# Fitting a nanobody to a helical face of a histidine kinase

How does a binder cover a surface that is both oily and charged? Our target is a histidine kinase from Hyphomicrobiales, possibly just one domain of it, and its largely helical site mixes leucines with lysines, aspartates and glutamines. Burying hydrocarbon is favorable, but a polar group stripped of water needs a new partner. Every structure and binding effect here is predicted, and none is measured.

Target sequence: METLKSKPEESKAQQELGDETFMSAADLRNYMTEMQMAKATKSVEGMDRAEKARQDLVKRLAEPIDLTPERLKEILQPLKSKLRAAAERGQTELMVMRFPNALCTDHGRAINNSDQAWPETLTGRPRQAYELWRDQLRSAGFRLSAIIIEWPGGLPGDVGFFLKWGDTKK

Starting nanobody: QLQLVESGGGLVQAGGSMRLSCAASGSLGIYSAGWHRQAPGKQRELVAAITVDGTSYDDSVKGRFTISRDNTKNTVYLQMNSLKVEDTAVYYCARRNLLTNRPDYWGQGTQVTVSS

This is the structural model for those sequences.
């Protein structure tokens, strides 16, 4: 489950990464809970619930949201607070979105292979999140990385978006 | 690359009205923007801003100027009513970065001249 094997932090709670509507935080929490329970019980019933929860999350995130000023405020206020808190703890990156790879047209292959065309595979709200970064946050000095963060059965699973600000290679 | 093009300026009599437009070309959206002006011999000053938190105005234009945005046309407007000679200036549109709230792209400006 953990995506950061070398530095787990209490501030890395994935359920706190966005607002309830755009990031579908409730659906994400339910999906993650069912996934953990399915792994613990190793039952067909648990696997069915986890798959249902995954499908519910995918369905919600597949629908774009009109990014009105009110919606952007709801997205940006918590983000600014989390970025400030992470930076104050000395962190140089923050996971800002997690989603099933079904929201990629290639199920995460480009991301997994570090293919520079990976943004073209994004759909739904993950696509909107990428565009918000590209259009608005990149000029403020934030980099965006997409990483496969879970490998169920040895296969690529969920994708995480990370904002990074500490690496000064340039 | 974002380019901002202002239009709508010109000559107007005191007491008159005028609407300025600022259209973005390219693929980047305008969600947060401001109008600035620079009178001859003076520094450029913020006149009005529209952000995700709402609108704000310099005291000298409150009640007379209205900033608005049309996201489907990627355009920002400044409606100027009850114009005064002291409103004479070059007016500049600027996009404001959503995270820093500072201008990160500027237009080339449009002249507004208010005659008595």
């Amino acid at each position: 489950m953990e995506t950061l094997k070398s530095k787990p932090e209490e501030s890395k709670a994935q359920q706190e990464l966005g607002d309830e509507t755009f990031m579908s935080a409730a659906d994400l929490r339910n999906y993650m809970t069912e996934m953990q329970m399915a792994k613990a019980t190793k039952s067909v019933e648990g696997m069915d619930r986890a798959e249902k929860a995954r499908q519910d999350l995918v369905k919600r995130l597949a629908e774009p949201i009109d990014l009105t000023p009110e919606r952007l405020k709801e997205i940006l206020q918590p983000l600014k607070s989390k970025l400030r808190a992470a930076a104050e703890r000395g962190q140089t990156e923050l996971m800002v979105m997690r989603f099933p790879n079904a929201l990629c047209t290639d199920h995460g292959r480009a991301i997994n292979n570090s293919d520079q065309a990976w943004p073209e595979t994004l759909t739904g709200r993950p696509r909107q999140a990428y565009e918000l970064w590209r259009d608005q946050l990149r000029s403020a000095g934030f980099r965006l990385s997409a990483i496969i963060i879970e490998w169920p059965g040895g296969l690529p699973g969920d994708v995480g978006f990370f904002l990074k600000w500490g690496d000064t290679k340039k | 690359q974002l380019q901002l093009v202002e239009s709508g300026g010109g000559l107007v009599q005191a007491g008159g009205s005028m609407r300025l437009s600022c259209a973005a070309s390219g693929s980047l959206g305008i969600y947060s923007a401001g109008w600035h002006r620079q009178a001859p011999g003076k520094q450029r000053e913020l006149v009005a801003a529209i952000t995700v938190d709402g609108t704000s105005y310099d005291d000298s234009v409150k009640g007379r100027f209205t900033i608005s945005r049309d996201n489907t046309k990627n355009t920002v407007y400044l409606q100027m009513n009850s114009l005064k000679v002291e409103d004479t200036a070059v007016y500049y549109c600027a996009r404001r970065n959503l995270l820093t709230n500072r201008p990160d792209y500027w237009g080339q400006g449009t002249q507004v001249t208010v005659s008595s």

Numbering runs sequentially along each chain, without an antibody scheme. Each design is built on, and compared with, the best design so far.

## CDR1 and its neighboring loops

Problem: Would G29Y+T100M be a gain or a loss for binding to the target?

Solution: Neither one, by prediction. The binder's G29 in CDR1 only grazes target Q136, as does Y29. In CDR3, T100 brushes target A140, and M100 adds just a faint touch on F142. The larger side chains find little to hold, and we keep the starting design.

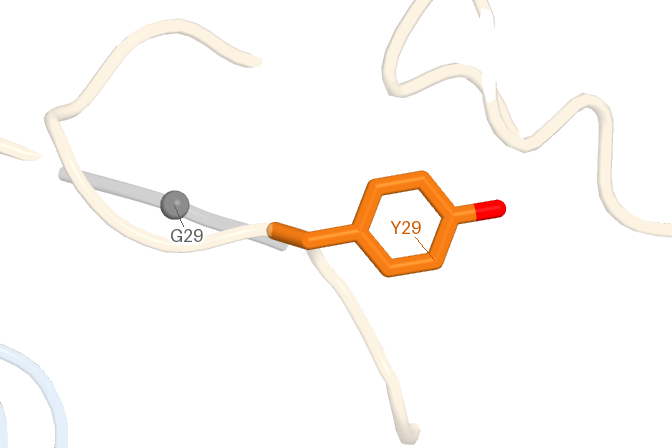
G29Y, with the old side chain gray and the new one orange; target residues, blue in other close-ups, are too distant to be drawn. Throughout, dashed lines are the polar contacts of just the one model drawn; only those that persist from model to model count as bonds in the text.

Problem: Could Y31F+A33V+N97L weaken the interaction with the target?

Solution: Yes, it likely weakens it greatly. The binder's Y31 rests on target L72, A33 has no lasting contact, and N97 hydrogen-bonds to target S139 and the Q136 backbone. A leucine side chain cannot make those bonds, which may matter, but the variant has no reliable modelled placement and we cannot single out one substitution.

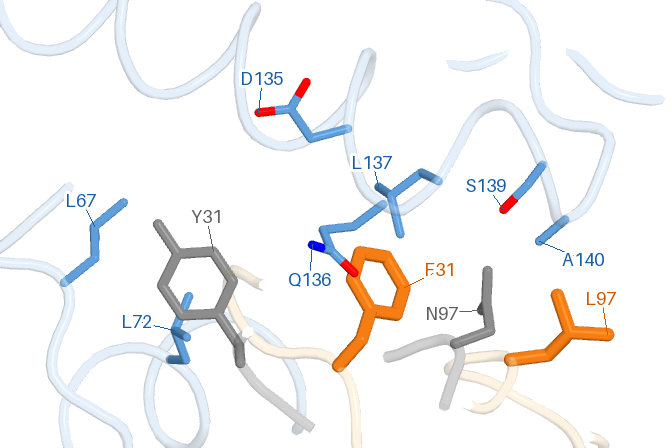
Y31F+N97L laid onto the earlier pose, with target L72, Q136 and S139.

Problem: How would Y31E+V52A+N97D change the interaction?

Solution: It is predicted to weaken it severely. In CDR2, the binder's V52 lies against target P69 and K73. Alanine offers less surface there, while the other substitutions put negative charges where a ring and a neutral amide met the target. Any of these could contribute, and the new contacts are uncertain.

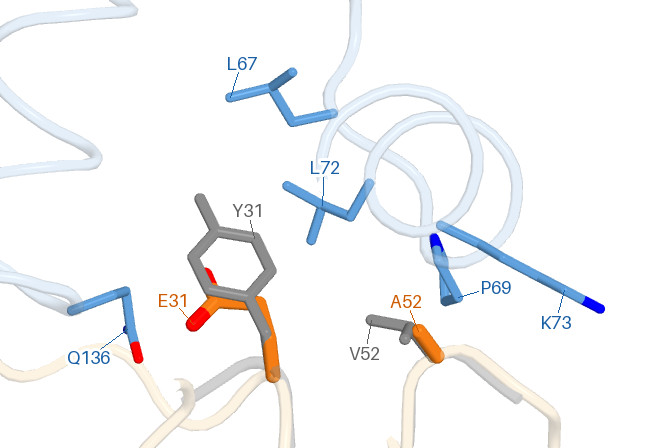
Y31E+V52A laid onto the earlier pose, near target P69, L72 and K73.

Problem: Would L28I+D53L+N97L be a gain or a loss?

Solution: A predicted loss. The binder's L28 leans on target D135, and its D53 forms a salt bridge with target K73. Leucines at 53 and 97 give up that charge pairing and the amide's hydrogen bonding. This is a plausible cost, although no dependable bound structure confirms it.

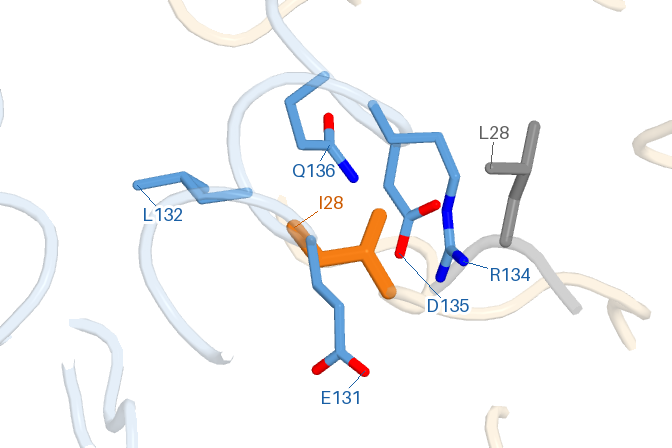
L28I laid onto the earlier pose, beside target L132, D135 and Q136.

## The tip of CDR3

Problem: Could N97M+L98N weaken the interaction?

Solution: Yes, a large weakening is expected. The binder's L98 sits against target L76 and Q136, next to the hydrogen-bonding N97. These substitutions reverse the order of polar and nonpolar side chains, perhaps mismatching both with their surroundings. Where the variant would sit is unclear.

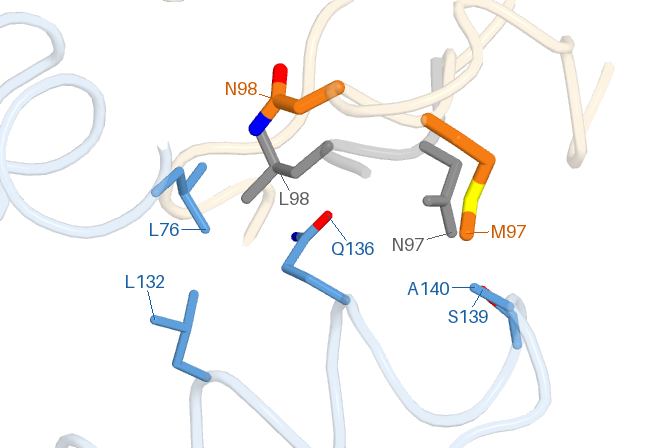
N97M+L98N laid onto the earlier pose, with target L76, Q136 and S139.

Problem: How would L99H change the interaction?

Solution: It should weaken it sharply, according to the prediction. The binder's L99 nestles against target K80, L137 and F142, whereas the histidine variant cannot be placed with confidence. A flat, polar ring probably suits this largely hydrocarbon setting poorly.

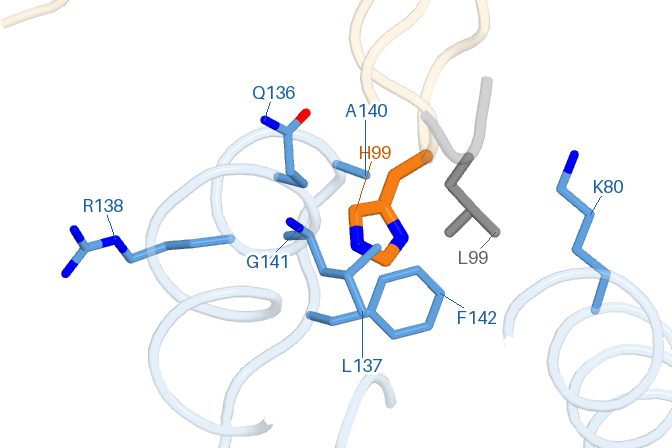
L99H laid onto the earlier pose, among target K80, L137 and F142.

Problem: Would L99V be a gain or a loss?

Solution: A large predicted loss, again without a trustworthy pose. Valine is nonpolar, so oiliness alone is apparently not enough. It is shorter than leucine and branches closer to the backbone, suggesting that meeting target L137 and F142 also takes reach and shape. The starting design remains the best so far.

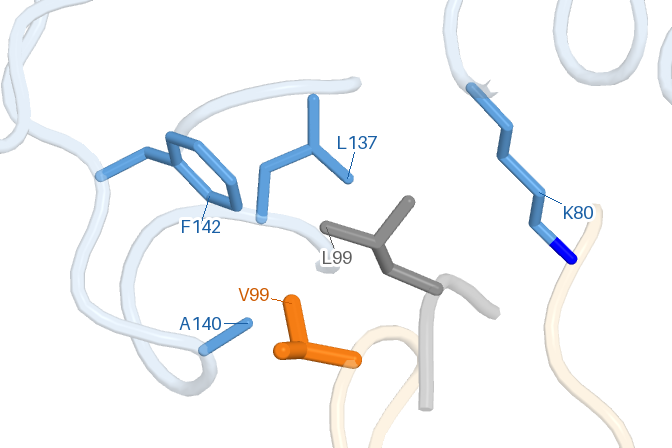
L99V laid onto the earlier pose, facing target K80, L137 and F142.

## Around target Q136

Problem: Could G29R weaken the interaction?

Solution: Unlikely; it is predicted to strengthen it greatly. Where the binder's G29 only skimmed target Q136, R29 hydrogen-bonds to it through its own backbone. CDR3 also gains packing, with N97 against target A140 and L99 against target L79 and L83. The benefit may therefore come from a better seating of the whole nanobody. Tyrosine at 29 made no such bond, so merely replacing glycine seems insufficient. We carry G29R forward.

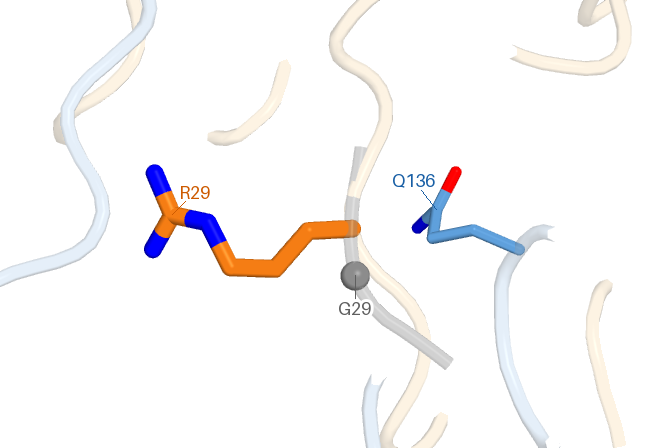
G29R beside target Q136.

Problem: How would L98G+D104S change the interaction?

Solution: Modelled binding would be far weaker. In the best design so far, L98 covers target L76 and Q136 while its backbone bonds to K80, and the binder's D104 hydrogen-bonds to target S139. Glycine removes the packing side chain and may loosen the loop, while serine shortens the reach at 104. Either could explain why no convincing pose emerges.

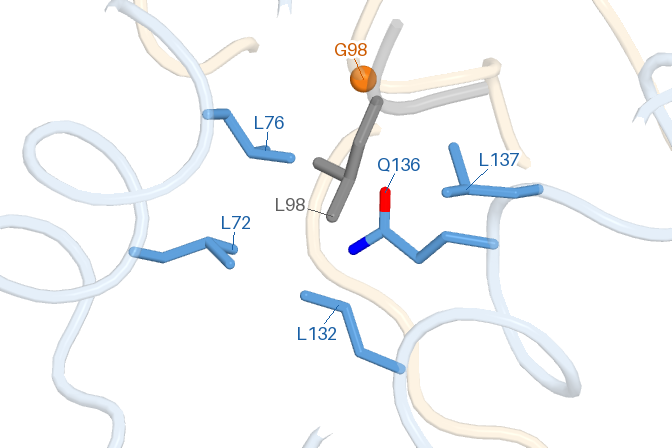
L98G with target L72, L76 and Q136.

Problem: Would L28S+N101D be a gain or a loss?

Solution: A predicted gain. The binder's L28 by now has no stable contact, and S28 only brushes target D135 and Q136. Position 101 has no steady partner before or after. The clearer changes lie elsewhere: the binder's R29 gains a salt bridge to target D66 and a hydrogen bond to the L67 backbone, while R95 takes over from N97 in bonding to target S139. The effect looks indirect, and we keep both substitutions.

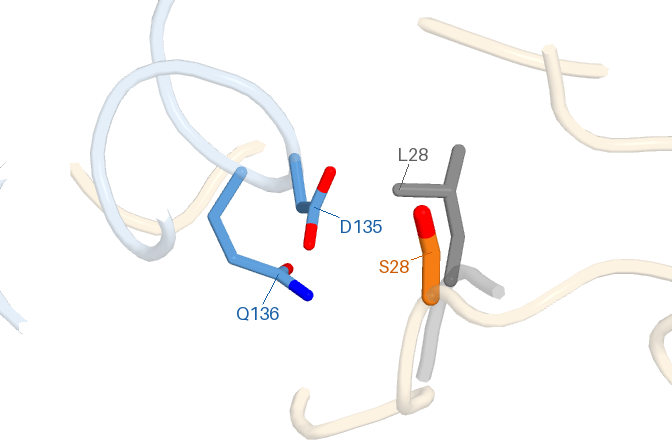
L28S next to target D135 and Q136.

Problem: Could R95L+N97V+L99D weaken the interaction?

Solution: Yes, predicted binding falls steeply, and the placement becomes uncertain. The binder's R95 and N97 bond to the target backbone at D135 and Q136, respectively, which nonpolar side chains cannot do. L99D would also bring a charge among target L79, L83, L137 and F142. Each is a plausible penalty.

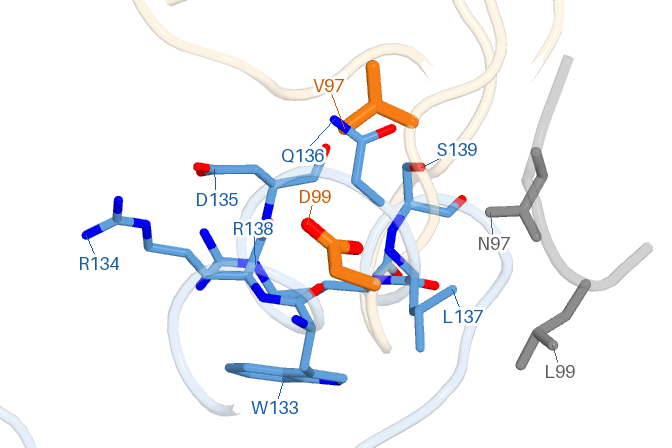
N97V+L99D laid onto the earlier pose, with target D135, Q136, L137 and S139.

## CDR2 and the surrounding rim

Problem: How would S32N+T51L+R96L change the interaction?

Solution: It is expected to strengthen it. None of these binder positions holds the target steadily before or after, so their own contacts do not explain the result. Elsewhere, the binder's D53 gains a salt bridge to target K80, framework N71 meets target P69, and R95 bonds to target Q136, while Y105 loses its packing against target S139. The loops may be settling differently. All three substitutions go forward.

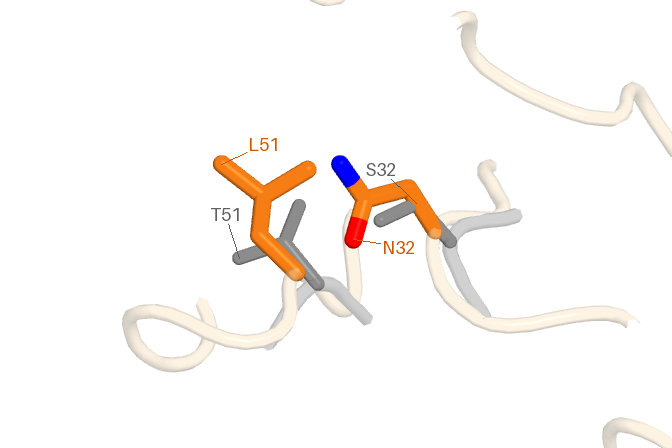
S32N+T51L, with no target residue near enough to be drawn.

Problem: Would V52E be a gain or a loss?

Solution: A loss in computed binding. The binder's V52 fits against target P69, L72 and K73. Glutamate instead lies along K73 and L76 and forms a salt bridge with K80. The binder's Y105 regains target S139, but R29 loses target D66, and both R29 and Y31 lose their bonds to the target's L67 backbone. A new charge pair apparently cannot repay the disruption to CDR1, so valine stays.

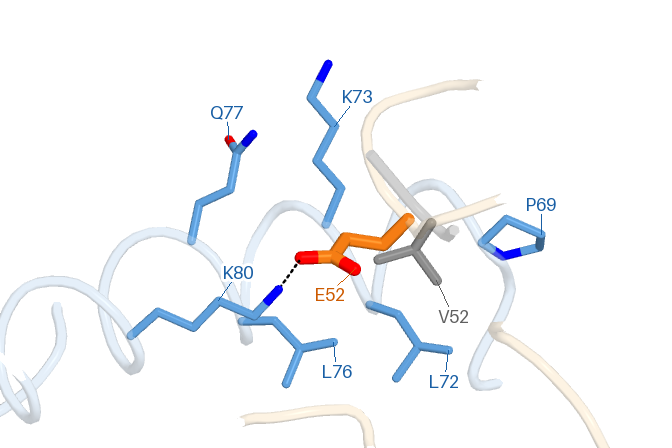
V52E among target P69, L72, K73, L76 and K80.

Problem: Could Y31N+V52A weaken the interaction?

Solution: Yes, it likely weakens it a great deal. Besides bonding to the target's L67 backbone, the binder's Y31 spreads over target P69, L72 and Q136. N31 scarcely reaches that patch, and A52 retains only target P69. The binder's R29 also loses its links to target D66, L67 and Q136. New contacts from S28 to target D135 and from D53 to target K73 seem too little to compensate.

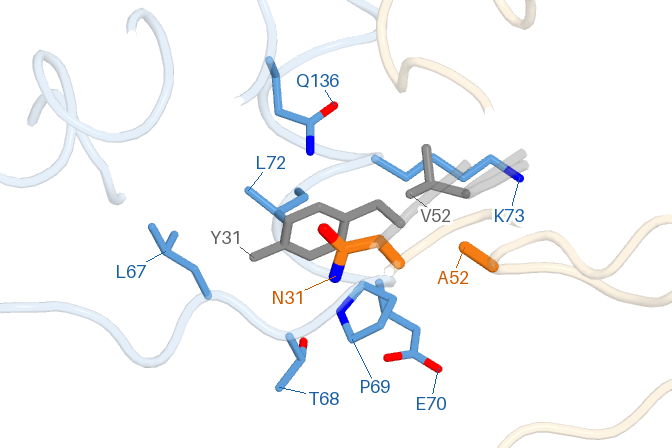
Y31N+V52A with target L67, P69, L72, K73 and Q136.

## Along target L76 and K80

Problem: How would D53N+L98F+Y105W change the interaction?

Solution: It would weaken it greatly in the prediction. D53N removes the charge that pairs with target K80, L98F may crowd target L76 and Q136, and Y105W enlarges a residue that only skims target S139. With the bound arrangement unresolved, we cannot apportion the loss.

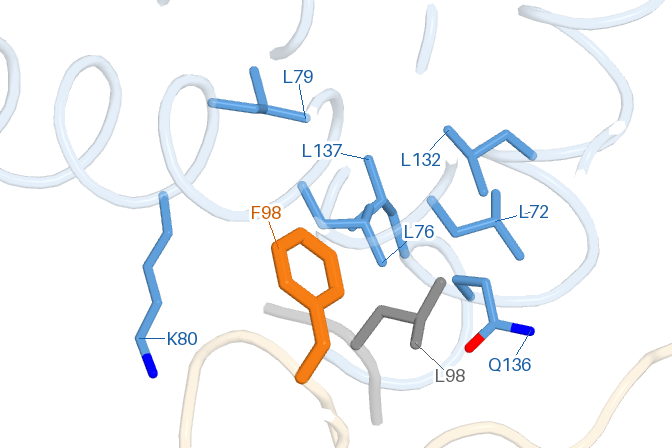
L98F near target L76, K80 and Q136.

Problem: Would Y31L+N97F+L98R be a gain or a loss?

Solution: A large predicted loss. The binder gives up the ring and hydroxyl of Y31 and the amide of N97, and puts a charge where L98 met target L76. The new contacts cannot be assigned reliably, but lost hydrogen bonds and a poorly accommodated charge are reasonable suspects.

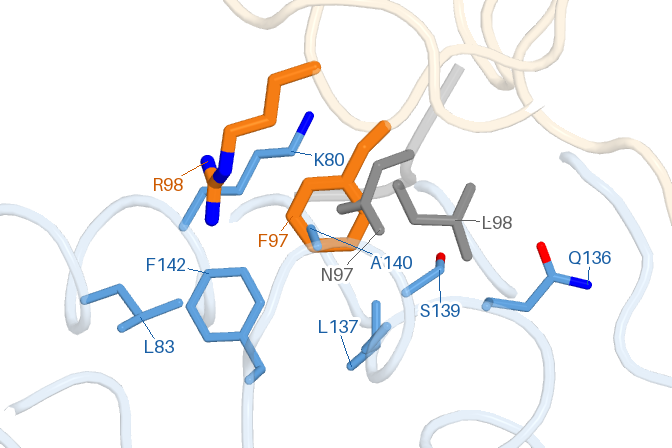
N97F+L98R laid onto the earlier pose, with target K80, Q136 and A140.

## The whole interface

The best design overall carries L28S+G29R+S32N+T51L+R96L+N101D. It is predicted to bind far better than the start, with a confidently modelled interface.

Its sequence: QLQLVESGGGLVQAGGSMRLSCAASGSSRIYNAGWHRQAPGKQRELVAAILVDGTSYDDSVKGRFTISRDNTKNTVYLQMNSLKVEDTAVYYCARLNLLTDRPDYWGQGTQVTVSS

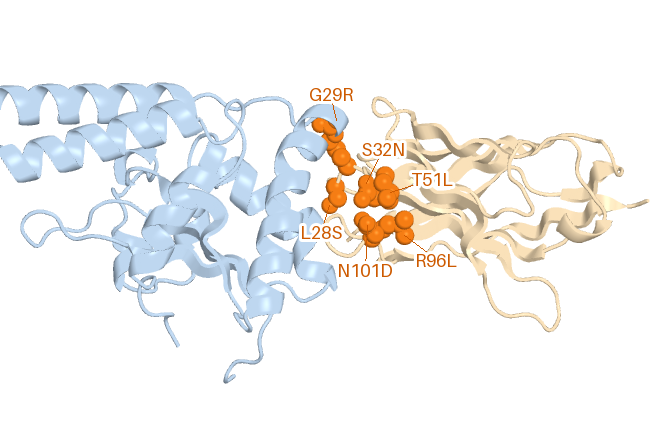
The final complex, with the target pale blue, the binder pale orange and side chains that differ from the start as orange spheres.

What, then, does this target want? The predictions favor a nonpolar CDR3 tip, with leucine at 98 against target L76 and leucine at 99 among target L79, L83, L137 and F142. Polar binder residues flank it: R95 and N97 bond to the target backbone at D135 and Q136, and D104 bonds to target S139. The binder's acidic D53 and D101 both pair with target K80 in the final model. Apart from 99, these positions change only in combinations, so their individual worth is inferred.

In the other loops, the predictions favor arginine at 29, reaching target D66 and L67, with tyrosine at 31 and a compact, nonpolar valine at 52 covering target P69 and L72. The binder's framework R69 and N71 also rest on that proline.

They disfavor histidine or the shorter valine at 99, glutamate at 52, and combinations that shrink 31 and 52 or replace N97 or L98. Above all, they favor judging a substitution across the whole interface, since a change in one loop can make or break contacts in another.